Engineer: The target is a cupredoxin domain-containing protein: MRLSNRVLAAAAAGLLTGLAGCGSPGGGAAPQPTSSGSSSVAQDSSGSATVTISGFAYQVPASVKPGATVTVVNKDSAPHTVTAKDKGGFDVEVDAGKTATFTAPAEAGEYGIICTFHPKMSGTLVVK

The starting antibody Fv, numbered sequentially along each chain, is: VH: QVQLVQSGAEVKKPGASVKVSCKAFGYTFTDYAIHWVRQAPGQGLEWVGWILIYIDVARYAQKFQGRVTMTRDTSISTAYMELSRLRSDDTAVYYCARTYLSDDFPFDSWGQGTMVTVSS VL: DIQMTQSPSSVSASVGDRVTIACQASQYIDDDLNWYQQRPGKAPQLLIYAASTLQSGVPSRFSGSGSGTDFTLTINSLQPEDFATYYCQQSYDIPWTFGGGTKLEIK

The two are predicted to dock like this:
């Protein structure tokens, strides 16, 4: 079975396998990422809905509010898009190392995301 | 039973435009993307671009940017490719092909091809 | 753009032979590699996707292998209908580029 997200080069051993049985955390052998000092405090202080792109993968917030302004931060050296796979009407290109914004759908629901440059990059935007 | 049926051959002069159609049968048109691929006589295959049918979003190979437009009409399950400012090296068979929006993205069904000849 | 290099560019073989065609990507493409067969005057047809998965209806004498940058299509026990041109194609990054093709001719 093939995962929708790519295995990063840092996981050279091909650790990421099955979605339902994915036993390795993201950085699998990573040091204790449990502390809020890692990232959660910074996220709380930002207050904005943010999609981060890193390693050809979307890091999508658990949810966003209807009609929210969503900031896309591209940490990769390649350009990417955040494009609605079917419903949702959003399509934003974000150049390498840059940011962009789009407006979240006005209707609550789950919205598929695809990169139109790298179609195996996919995610889900939850609007509630 | 899945079938992509393309419009007939075209003969054009340099500087003109051509619009090729690709009508889909036997599947839900909006669940797929349509690619356009060309093949010059005696040559290999060259990707021109694709269009996500549902959202109506297209991306093109850089060499065609500014000369190609990909559109669709979901009411008649038809995709289109229009290529402008034609020149003799645009002479090729133009294929449409579909791809399911999944992890694999193979071109799993192809149209029969449309010969476009550009000559003065 | 990702360059796809196919070798050999042509091969002559007899019915019953085993043929191997190589495809190399200029950068890492995971297993995002497809193989197509094109008979003269016809549109290409999908044989293999995801490097090694046979498309429905494709005979089991076709097989694919590889990942990363190096990929192989193998045809065991060639049949008369297998004489065609074969293309690899990467689906990792646009533009979705093809190899230059391998023409398989009857000897």
């Amino acid at each position: 079975m093939r995962l929708s997200n790519r295995v990063l080069a840092a996981a050279a051993a091909g650790l990421l396998t099955g979605l339902a049985g994915c036993g390795s955390p993201g950085g699998g052998a990573a040091p204790q990422p449990t502390s809020s000092g890692s990232s959660s405090v910074a996220q709380d202080s930002s207050g904005s809905a943010t999609v981060t792109i890193s390693g050809f993968a979307y890091q999508v917030p658990a949810s966003v509010k209807p009609g929210a302004t969503v900031t896309v931060v591209n940490k990769d050296s390649a350009p990417h898009t955040v494009t609605a796979k079917d419903k949702g009407g959003f399509d934003v290109e974000v150049d390498a190392g840059k940011t962009a914004t789009f407006t979240a759908p006005a209707e609550a629901g789950e919205y598929g995301i695809i990169c139109t440059f790298h179609p195996k990059m996919s995610g889900t935007l939850v609007v509630k | 039973q899945v079938q992509l049926v393309q419009s007939g051959a075209e003969v054009k002069k340099p500087g003109a435009s051509v619009k090729v159609s690709c009508k889909a049968f036997g599947y839900t048109f909006t669940d797929y993307a349509i690619h356009w691929v060309r093949q010059a006589p005696g040559q290999g295959l060259e990707w021109v671009g694709w269009i996500l049918i549902y959202i109506d979003v297209a991306r093109y190979a850089q060499k065609f940017q500014g000369r190609v437009t990909m559109t669709r009409d979901t009411s008649i399950s038809t995709a289109y490719m229009e290529l402008s400012r034609l020149r003799s090296d645009d002479t090729a068979v133009y294929y449409c092909a579909r791809t399911y929006l999944s992890d694999d993205f193979p071109f799993d069904s192809w149209g029969q091809g449309t010969m476009v000849t550009v000559s003065s | 753009d990702i360059q796809m290099t196919q070798s050999p560019s042509s091969v002559s073989a007899s019915v019953g032979d085993r043929v191997t065609i190589a495809c190399q990507a200029s950068q890492y493409i995971d297993d995002d590699l497809n193989w197509y067969q094109q008979r003269p005057g016809k549109a290409p047809q999908l044989l293999i996707y995801a490097a090694s998965t046979l498309q429905s209806g494709v005979p089991s004498r076709f097989s694919g292998s590889g990942s990363g940058t190096d990929f192989t299509l193998t045809i065991n026990s060639l049949q008369p209908e297998d004489f065609a041109t074969y293309y690899c194609q990467q689906s990792y990054d646009i533009p979705w580029t093809f190899g230059g093709g391998t023409k398989l001719e009857i000897k």

Analyst: Nothing here is measured; all structures and effects on binding are computed predictions.

Engineer: What does VH F105Y in CDR-H3 do?

Analyst: It is predicted to be neutral, so F105 stays. Both rings rest on target I114 and P119. Tyrosine adds a hydrogen bond to the P119 backbone but gives up contact with target K120, and these may offset each other.

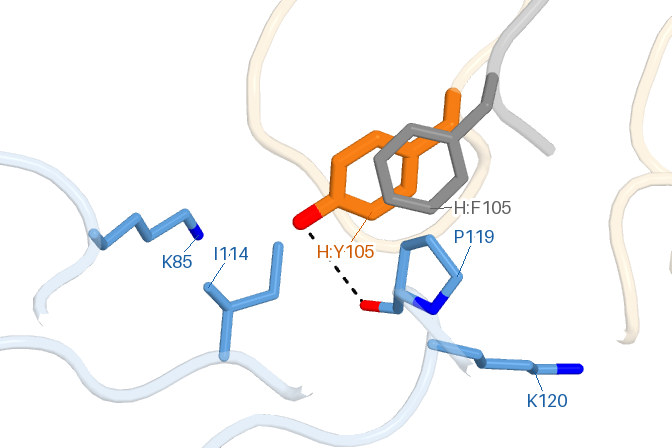
VH F105Y near target K85, I114, P119 and K120, with the old side chain gray, the new one orange and target residues blue. These views use one predicted model apiece and draw its polar contacts as dashes; a bond that most other predictions lack is treated as absent in the text.

Engineer: And VH I55V in CDR-H2?

Analyst: Predicted binding is reduced. Isoleucine lies against target A84 and G89, whereas valine meets A84 and D86 in a shifted pose. The shorter side chain may fill this spot less well.

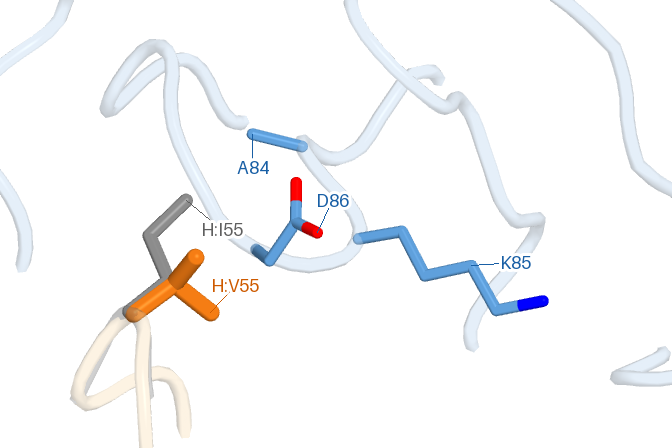
VH I55V near target A84, K85 and D86, with the old binder overlaid on the new pose.

Engineer: How about VL I94L in CDR-L3?

Analyst: That is expected to hurt. Leucine still touches target F117 and also reaches P119, but isoleucine's backbone-to-backbone hydrogen bond with F117 disappears, as does the bond from VH W50 to the backbone of target T116. Moving the side chain's branch point may disturb how the backbones line up.

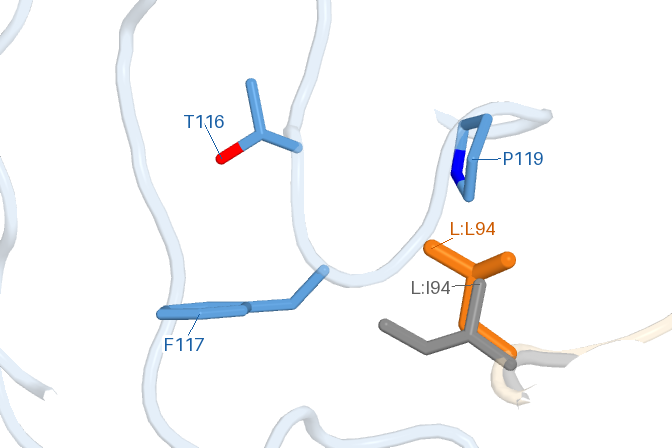
VL I94L near target T116, F117 and P119, with the old binder overlaid on the new pose.

Engineer: What happens with VH D103E in CDR-H3?

Analyst: Predicted binding is unchanged, and the parent sequence stands. Either acid only grazes target K120, so the extra length seems to offer little.

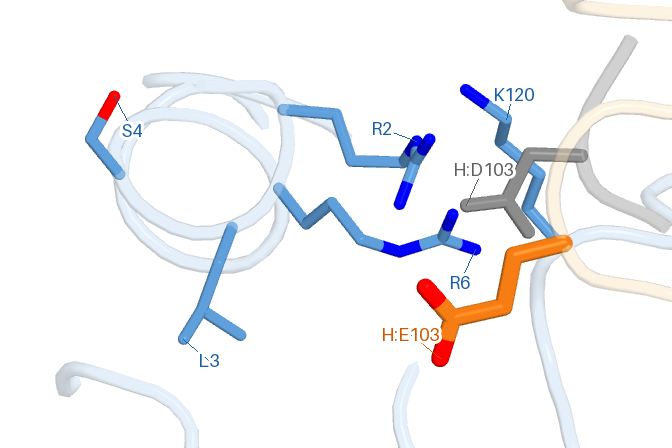
VH D103E with target R2, L3, S4, R6 and K120.

Engineer: Suppose VH D103L and VH F105G come together in that loop.

Analyst: The pair is predicted to destabilize the complex severely. No reliable pose emerges, so the new contacts are unknown. Glycine removes the ring that covers target I114, P119 and K120, a plausible cost, but its effect cannot be separated from the leucine's.

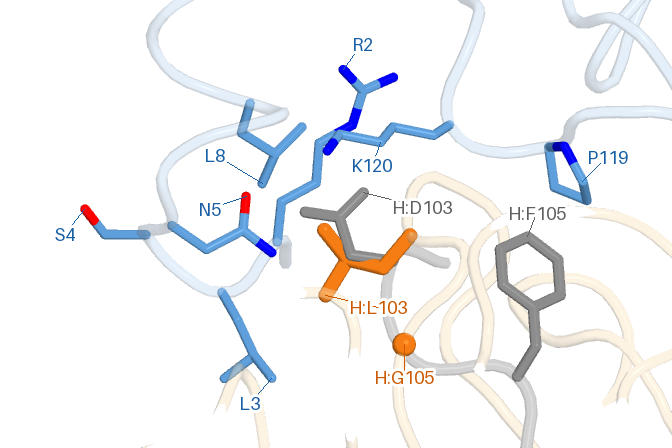
VH D103L and F105G with target residues including R2, L3, P119 and K120.

Engineer: What about VH R59F in CDR-H2?

Analyst: It is predicted to be strongly deleterious. Arginine forms a salt bridge with target D91, hydrogen-bonds to T116 and leans on T116 and F117. The variant cannot be placed with confidence, but a phenyl ring can supply neither polar interaction, which probably matters.

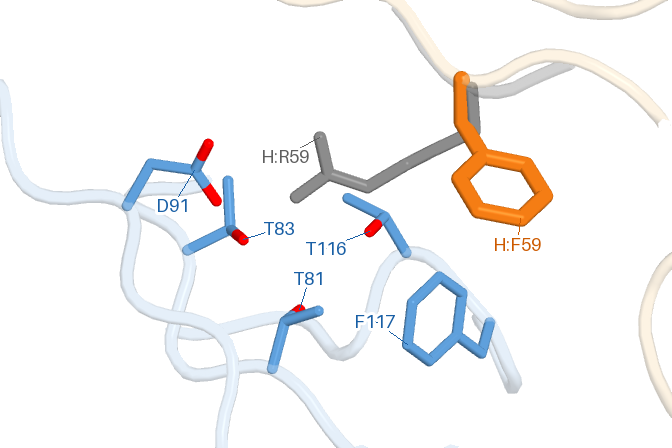
VH R59F overlaid on the earlier design's pose, near target D91, T116 and F117.

Engineer: And VL D30Y in CDR-L1?

Analyst: It is expected to make little difference and is not kept. Aspartate has no persistent target partner, while tyrosine reaches target S4 and N5. Added contact evidently need not improve a design.

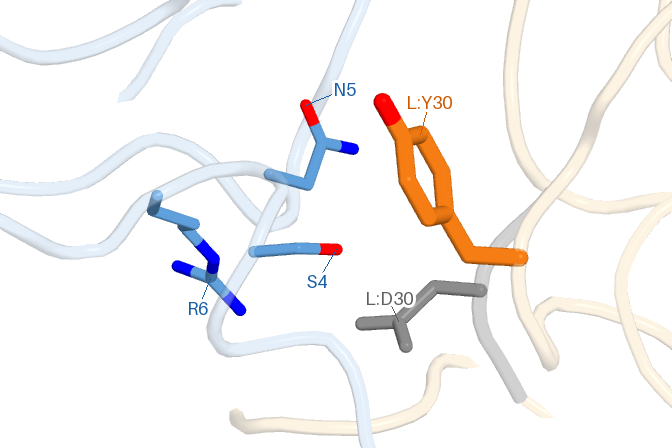
VL D30Y beside target S4, N5 and R6.

Engineer: How does a variant with VH I55L and VH D103S fare?

Analyst: Its predicted binding is reduced. Leucine keeps the contacts with target A84 and G89, and serine sits more closely against target K120. The pose moves, however: VH Y54 gains contact with target K85 and a hydrogen bond to the K87 backbone, while VH F105 loses target I114 and K120. That loss may outweigh the gains, though neither replacement can be blamed alone.

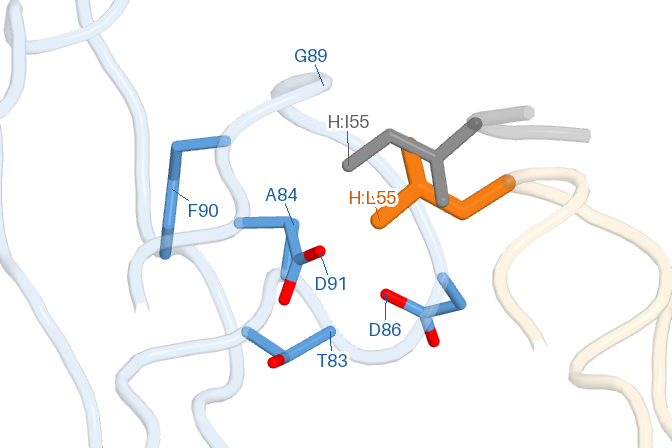
VH I55L among target T83, A84, D86, G89, F90 and D91.

Engineer: What about VL T53N in CDR-L2 with VL D93E in CDR-L3?

Analyst: Together they are predicted to be beneficial, and both enter the parent sequence. VL position 53 makes no lasting target contact before or after, and glutamate touches and hydrogen-bonds to target H118 just as aspartate does. The contacts do not explain the gain or show which replacement supplies it.

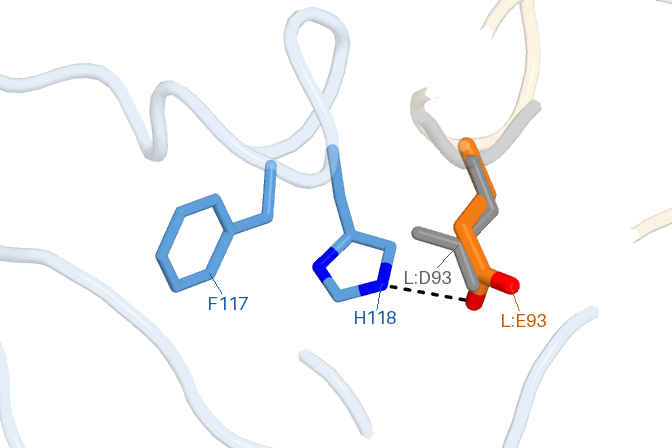
VL D93E beside target F117 and H118.

Engineer: On that background, what does VH D103G do?

Analyst: Predicted binding is improved, so glycine is carried forward. Like aspartate, it only brushes target K120, but elsewhere VH L52 now meets target T116. Glycine's backbone freedom may let CDR-H3 settle more comfortably than either acid does.

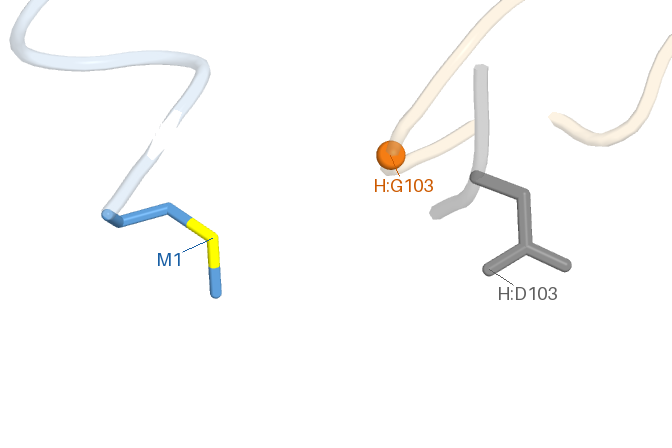
VH D103G with target M1.

Engineer: And VH R59H?

Analyst: This replacement is expected to hurt. Histidine keeps the hydrogen bond to target T116 and lies against T116 and F117, but the salt bridge to target D91 is gone. A shorter, mostly uncharged side chain seems a poor partner for that acid.

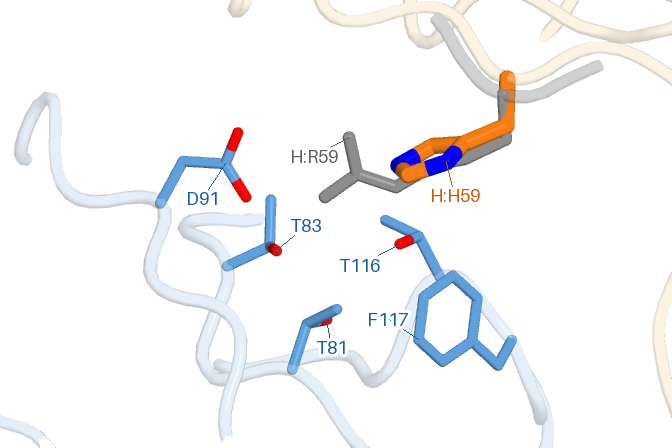
VH R59H near target D91, T116 and F117.

Engineer: What comes of VL W96F in CDR-L3?

Analyst: It is predicted to stabilize the complex and joins the parent sequence. Both rings contact target P119, and the pose shifts. The smaller ring may allow better seating, though the contacts alone do not establish why.

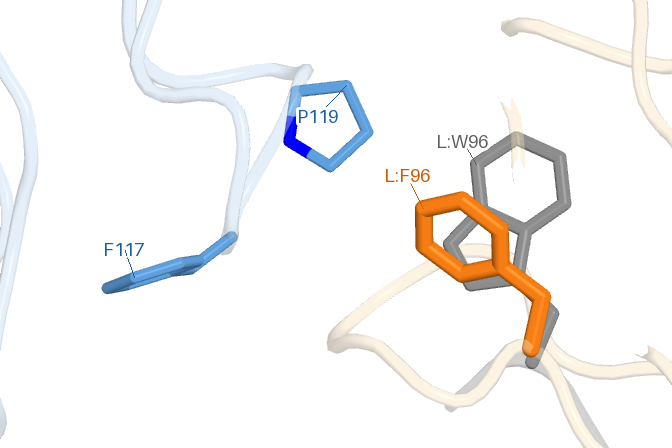
VL W96F beside target F117 and P119.

Engineer: How about VH R59E?

Analyst: Predicted binding is sharply reduced. Arginine's contacts with target D91, T116 and F117 all vanish, and glutamate merely skims target V7 in an altered pose. Repulsion from target D91 is a likely cause.

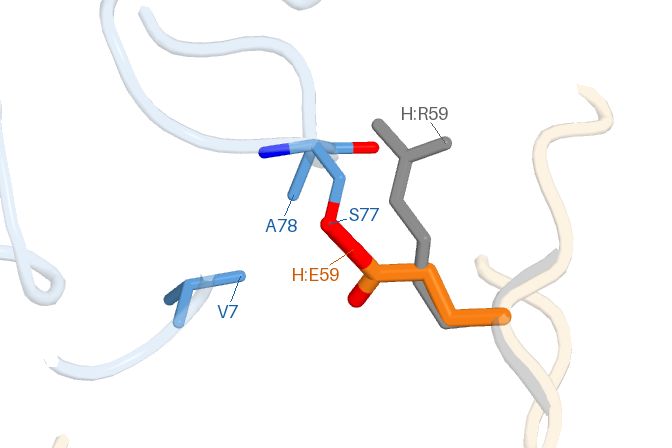
VH R59E with target V7, S77 and A78, the old binder overlaid on the new pose.

Engineer: And VH W50F in CDR-H2?

Analyst: The prediction is neutral, so tryptophan stays. Phenylalanine still touches target T116 but loses the hydrogen bond to its backbone and the contact with target P119. Elsewhere, VH Y100 gains contact with target K85, and VH G103 forms a backbone hydrogen bond with target P119. Meanwhile VH L52 leaves target T116, VH D104 stops packing against target K120, and VH L101 loses its hydrogen bond to target K85. These changes may roughly cancel.

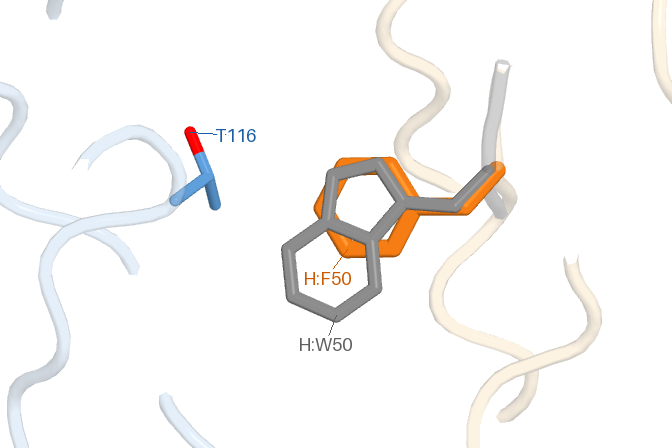
VH W50F beside target T116, with the old binder overlaid on the new pose.

Engineer: Which design is best overall?

Analyst: The one carrying VH D103G with VL T53N, D93E and W96F. Its predicted binding is far better than the starting design's, and its interface is modelled with confidence: VH: QVQLVQSGAEVKKPGASVKVSCKAFGYTFTDYAIHWVRQAPGQGLEWVGWILIYIDVARYAQKFQGRVTMTRDTSISTAYMELSRLRSDDTAVYYCARTYLSGDFPFDSWGQGTMVTVSS VL: DIQMTQSPSSVSASVGDRVTIACQASQYIDDDLNWYQQRPGKAPQLLIYAASNLQSGVPSRFSGSGSGTDFTLTINSLQPEDFATYYCQQSYEIPFTFGGGTKLEIK

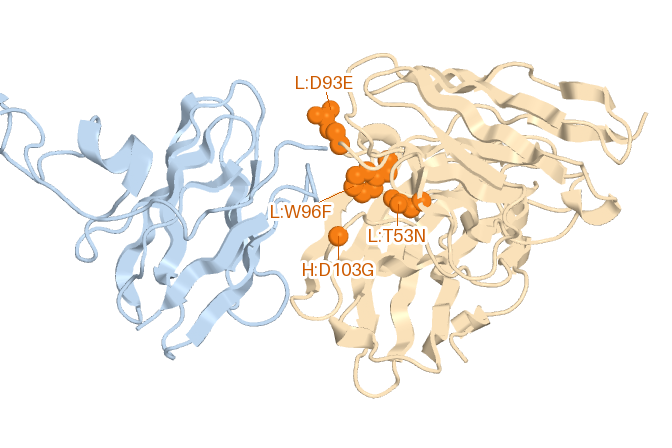
The whole final complex, with the target pale blue, the binder pale orange and side chains that differ from the start as orange spheres.

Engineer: So what does this target want from a binder?

Analyst: The predictions favor a close fit around the target loop from T116 to K120, plus a positive charge facing target D91. Arginine at VH 59 serves both, and histidine, phenylalanine and glutamate all fall short.

Around that loop, they favor isoleucine at VL 94, with its backbone bonded to target F117, and phenylalanine over tryptophan at VL 96 against target P119. VH 50 accepts tryptophan or phenylalanine, and VH 105 phenylalanine or tyrosine. Isoleucine is preferred at VH 55, beside target A84 and G89, and glycine at VH 103. VL E93 meets target H118, though its predicted benefit appears only in company with VL N53. In the final model, VH D104, VL D31 and VL D32 form salt bridges with target K120, but no variant tests them.

The predictions argue against losing the charge at VH 59, shortening VH I55, changing the branching at VL 94, or removing the VH 105 ring while placing leucine at VH 103.